# An antibody Fv against ribosomal protein uL23

The target is bacterial large ribosomal subunit protein uL23: MSKHPYQILDRPLLTERATDRQTMARPQYTFKVAVDSNKVEIRRAIEQAFNVRVVGVNTVMVKGKRKRLRTAKLGRRPDWKKAIVTLAEGDSINLI

The starting binder, with its heavy chain (HC) and light chain (LC) each numbered sequentially, is: VH: QVQLVESGGVVVQPGGSLRLSCAASGFTVSKYNMHWVRQAPGKGLEWVSLIIGGGGATHYSDSVKGRFTISRDNSKNSLYLQMNSLRTEDTALYYCAKGVSSPYKLLVMAAWGQGTLVTVSS VL: QSVLTQPPSASGTPGQRVTISCSGSSADDEDDDVNWYQHLPGTAPKLLIYSNNKRASGVPDRFSGSKSGTSASLAISGLQSEDEADYYCAAAENMFSAVFGGGTKLTVL

Every structure here, and every gain, loss or lack of change in binding, is a computational estimate rather than a measurement.

## CDR-H3 and the light-chain loops

Could HC P103I give the binder a tighter hold on the target?

Prediction: Yes, a tighter hold. In CDR-H3, HC Pro103 lies against target Tyr29, Ile93 and Asn94. Isoleucine keeps Ile93 and exchanges the others for Pro12, Phe31 and Phe50, while HC Tyr104 gains a hydrogen bond to target Gln22. The branched side chain probably fills this hydrophobic patch better than the compact proline ring. The substitution is carried forward.

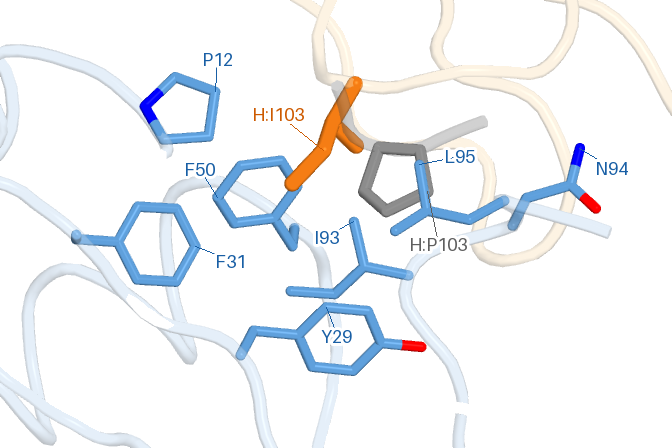
HC P103I near target Pro12, Phe31, Phe50 and Ile93, with the old side chain gray, the new one orange and target residues blue. Dashes in these pictures mark polar contacts in a single prediction; only those that persist from model to model count as bonds in the text.

Does the LC M95F mutant gain or lose affinity compared with the best design so far?

Prediction: It loses a great deal. LC Met95, in CDR-L3, nestles among target Asp10, Arg11, Pro12, Phe31 and Phe50. Phenylalanine touches all of these and Leu9 too, so lost contacts are not the explanation. A rigid ring may fit poorly where flexible methionine can adapt.

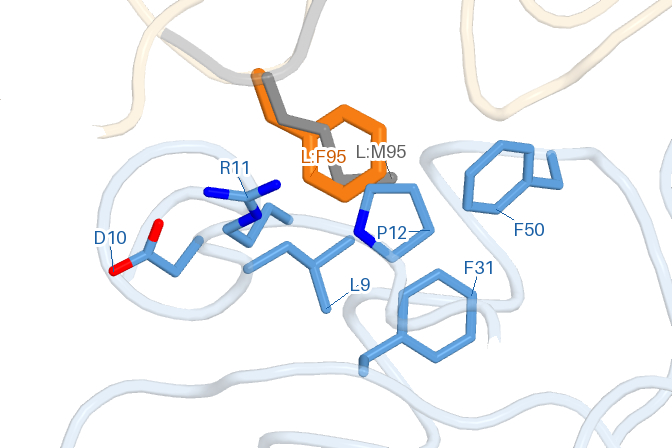
LC M95F with target Leu9, Asp10, Arg11, Pro12, Phe31 and Phe50.

Does LC D32Y push the binder's affinity up or down?

Prediction: Down. LC Asp32, in CDR-L1, forms a salt bridge with target Arg11, whereas tyrosine finds no lasting contact. HC Ser101 picks up packing against target Leu95 and Ile96, but this apparently cannot replace the charge pair.

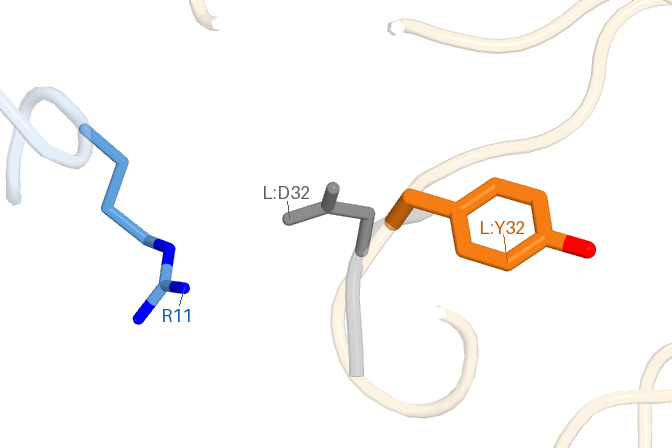
LC D32Y with target Arg11.

Does LC N94Q cost anything in binding?

Prediction: Yes, binding is lost. Asparagine and glutamine both rest against target Tyr6 from this CDR-L3 position, and the mutant even adds a backbone hydrogen bond between HC Ile103 and target Asn94. The contacts leave the loss unexplained, though the longer amide may suit the loop less well.

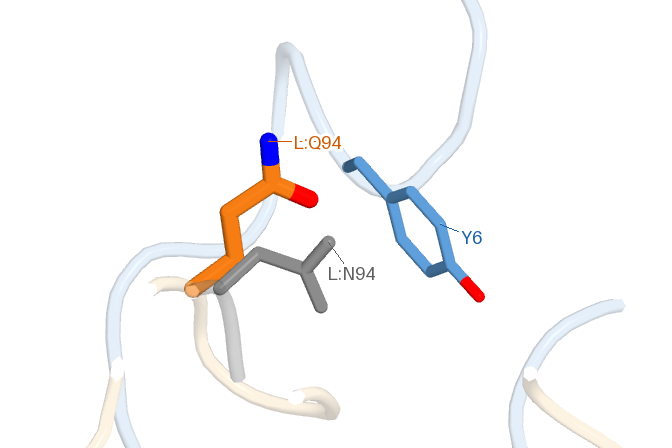
LC N94Q with target Tyr6.

Could LC N94I tighten the hold instead?

Prediction: No, the hold is looser. Isoleucine also meets target Tyr6, and HC Tyr104 gains a hydrogen bond to the backbone of target Leu13. Since a longer polar residue and a branched hydrophobic one both fare worse, asparagine's particular size and shape may matter more than touching Tyr6.

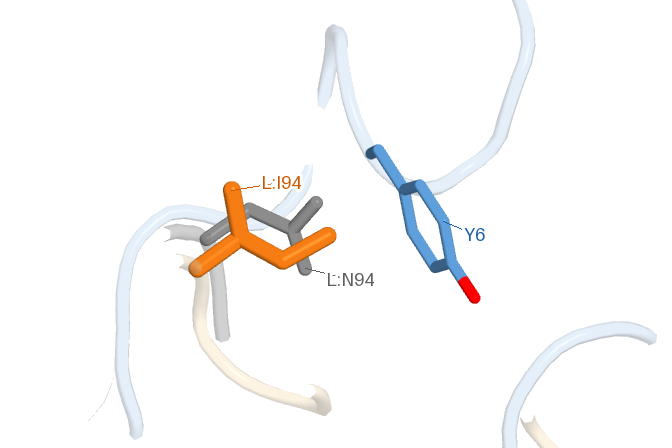
LC N94I with target Tyr6.

Does the LC M95R mutant gain or lose affinity?

Prediction: It loses heavily. Where methionine sits snugly against target Pro12, Phe31 and Phe50, arginine leaves the binder without a reliable modelled placement. A positive charge is plausibly unwelcome in this largely nonpolar site beside target Arg11. Together with the phenylalanine mutant, this suggests a need for a side chain both flexible and uncharged.

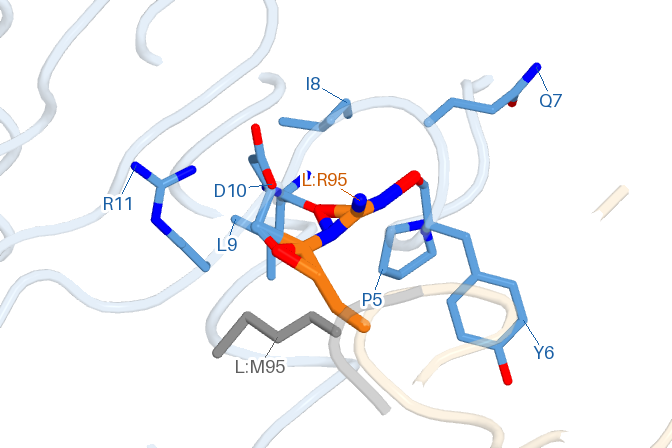
LC M95R with the target stretch from Pro5 to Arg11.

## The heavy-chain loops

Which way does HC Y104F move affinity?

Prediction: Down. Either ring at this CDR-H3 position lies against target Pro12, Leu13 and Leu14, but only tyrosine has the hydroxyl to hydrogen-bond with target Gln22. That bond is the likely source of the difference.

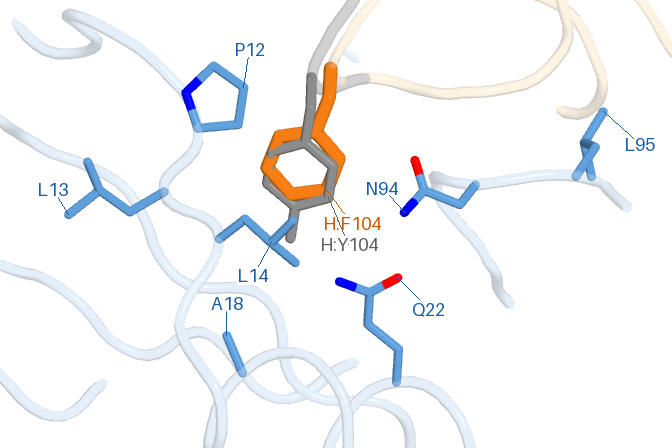
HC Y104F with target Pro12, Leu13, Leu14 and Gln22.

Is there a cost in binding with HC A57Q?

Prediction: Yes, a large one. HC Ala57, in CDR-H2, sits against target Phe50. With glutamine, no dependable arrangement of the complex emerges, so its contacts are unknown. There may be room for little more than a methyl group here.

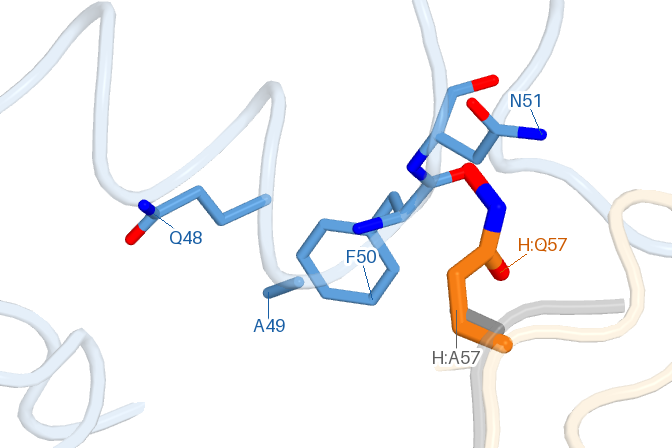
HC A57Q with target Gln48, Ala49, Phe50 and Asn51.

Could HC G55K strengthen the binder's grip?

Prediction: Yes, the grip is stronger. HC Gly55, also in CDR-H2, offers only a backbone hydrogen bond to target Asn51. Lysine keeps that bond, lays its side chain against Asn51 and forms a salt bridge with target Asp91. Its length and charge appear well matched to this acidic loop residue. HC G55K joins HC P103I in the best design so far.

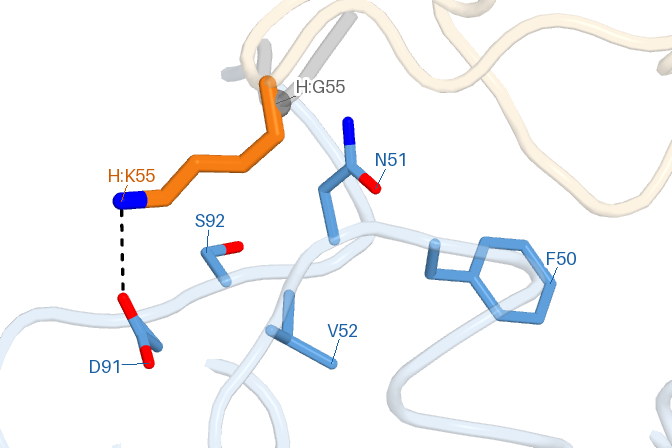
HC G55K with target Phe50, Asn51, Val52, Asp91 and Ser92.

Against that design, does the HC S102Q mutant gain or lose affinity?

Prediction: It loses much affinity. HC Ser102, in CDR-H3, only grazes target Asn94, and glutamine does no more. Elsewhere, HC Ile103 gains packing on target Phe50, while HC Lys55 loses its backbone bond to target Asn51. The larger residue may shift how the loops sit, though these changes hardly account for so large a drop.

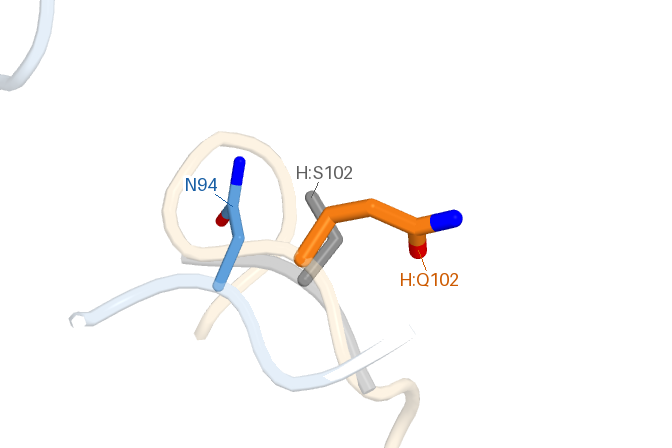
HC S102Q with target Asn94.

Does HC S102R send affinity up or down?

Prediction: Far down. Arginine reaches target Ile96 in place of serine's glancing touch on Asn94, and the contacts of HC Ile103 and Lys55 change just as with glutamine. A neutral and a charged long side chain both fare badly, which points to size as the problem.

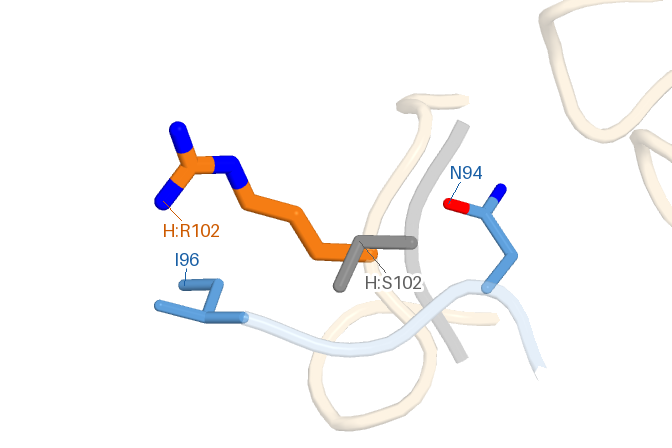
HC S102R with target Asn94 and Ile96.

Does HC A57F cost the binder anything?

Prediction: Yes, binding falls sharply. Alanine now touches target Phe50 and Asn51, whereas phenylalanine lies against Pro5 and Ala49. HC Ile52 loses target Phe50, and HC Lys55 loses both its bond to Asn51 and its salt bridge to Asp91. New contacts, including a hydrogen bond from HC Lys65 to target Tyr6, do not compensate. The ring seems to displace CDR-H2, so bulk looks unwelcome whether polar or aromatic.

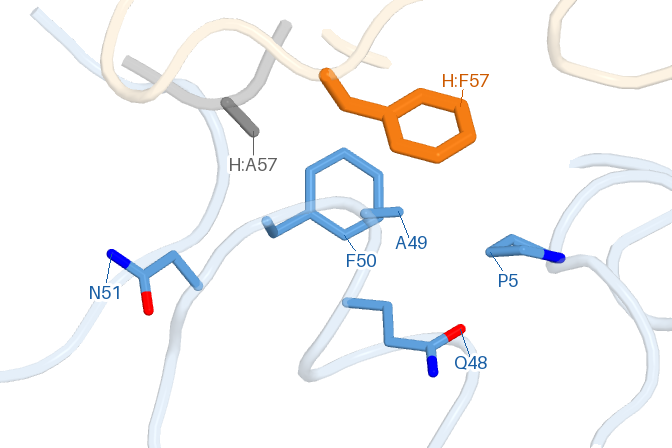
HC A57F with target Pro5, Ala49, Phe50 and Asn51.

With HC Lys55 in place, could HC Y104F give a tighter hold?

Prediction: No, the hold is again looser. Phenylalanine keeps target Pro12, Leu13 and Leu14, and both it and HC Ile103 gain contact with target Leu95. However, tyrosine's packing and hydrogen bond with target Gln22 disappear. The repeated result supports a role for the hydroxyl that extra hydrophobic contact does not fill.

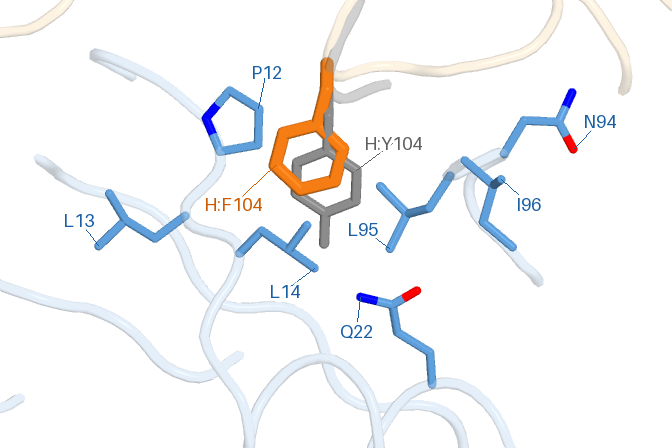
HC Y104F with target Pro12, Leu13, Leu14, Gln22 and Leu95.

Does the HC V100Y mutant gain or lose affinity?

Prediction: It gains affinity. Neither valine nor tyrosine at this CDR-H3 position makes lasting contact with the target, and HC Lys55 loses its backbone bond to target Asn51. The contacts therefore do not explain the gain, although tyrosine might support the loop from within the antibody. The substitution is carried forward alongside HC P103I and HC G55K.

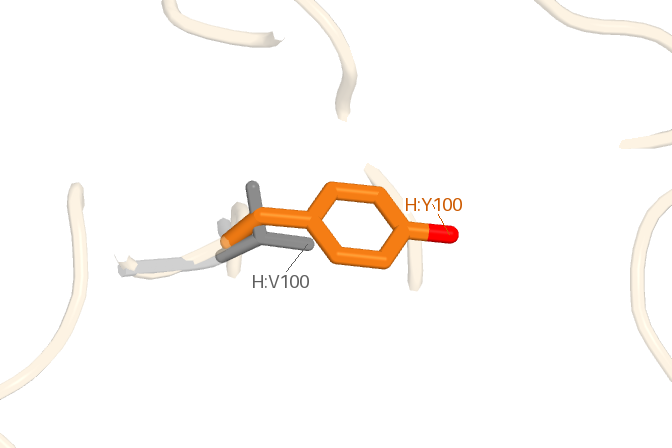
HC V100Y, with no target residue close enough to be drawn.

## CDR-L3 and CDR-H2

Does LC F96Y raise or lower affinity?

Prediction: It lowers it greatly. Both rings at this CDR-L3 position contact target Tyr6, Leu9, Ala49 and Phe50. The mutant also brings HC Ser101 against target Ile96 and LC Met95 against target Leu9. No contact is lost, but the added hydroxyl may be crowded, or buried without a partner, in this nonpolar pocket.

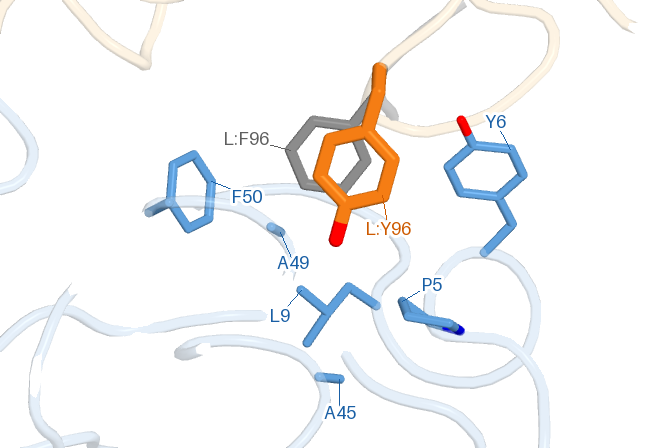
LC F96Y with target Tyr6, Leu9, Ala49 and Phe50.

Does HC G54K cost anything in binding?

Prediction: No, binding holds at about the same level. HC Gly54, in CDR-H2, has no stable contact, while lysine reaches target Leu95. HC Lys55 regains its backbone bond to target Asn51, and HC Tyr104 bonds to the backbone of target Leu13. Unlike its neighbor, this lysine finds no acidic partner, which may be why it brings no clear benefit. It is not kept.

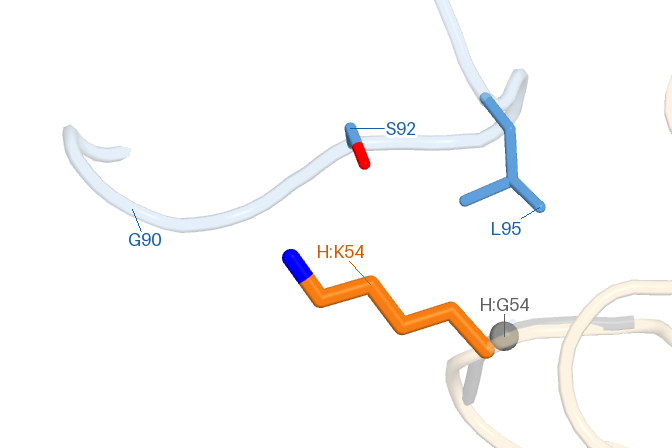
HC G54K with target Gly90, Ser92 and Leu95.

## The whole interface

The best design overall combines HC G55K, V100Y and P103I with the original LC. It is predicted to bind far better than the starting design, with a confidently modelled interface.

Its sequence is: VH: QVQLVESGGVVVQPGGSLRLSCAASGFTVSKYNMHWVRQAPGKGLEWVSLIIGGKGATHYSDSVKGRFTISRDNSKNSLYLQMNSLRTEDTALYYCAKGYSSIYKLLVMAAWGQGTLVTVSS VL: QSVLTQPPSASGTPGQRVTISCSGSSADDEDDDVNWYQHLPGTAPKLLIYSNNKRASGVPDRFSGSKSGTSASLAISGLQSEDEADYYCAAAENMFSAVFGGGTKLTVL

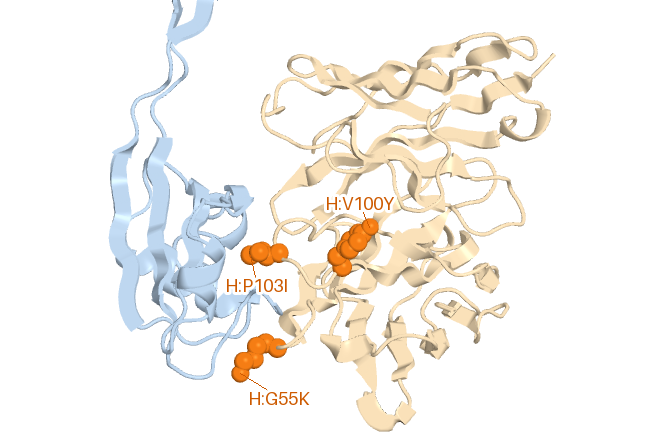
The final complex, with the target pale blue, the binder pale orange and the side chains that differ from the start as orange spheres.

The predictions favor closely fitted nonpolar side chains on the target surface formed by Leu9, Pro12, Phe31, Phe50 and Ile93. These are branched isoleucine at HC 103, flexible methionine at LC 95 and phenylalanine at LC 96. HC Ile52 also covers target Phe50, and HC His59 hydrogen-bonds to target Tyr6 and the Ala49 backbone, though neither position is varied here.

Around this core, the predictions favor polar groups with specific partners: HC Tyr104 for target Gln22, HC Lys55 for target Asp91, and LC Asp32 for target Arg11. The untested LC Asp29 and Glu30 extend this charge pairing to target Lys32 and Arg77. Asparagine is preferred at LC 94 and tyrosine at HC 100, for reasons the contacts do not reveal.

The predictions argue against enlarging HC Ala57 or Ser102, placing a ring or a positive charge at LC 95, adding a hydroxyl at LC 96, and removing the hydroxyl at HC 104 or the negative charge at LC 32. Added contacts alone are a poor guide, since several mutants gain them and still lose predicted affinity.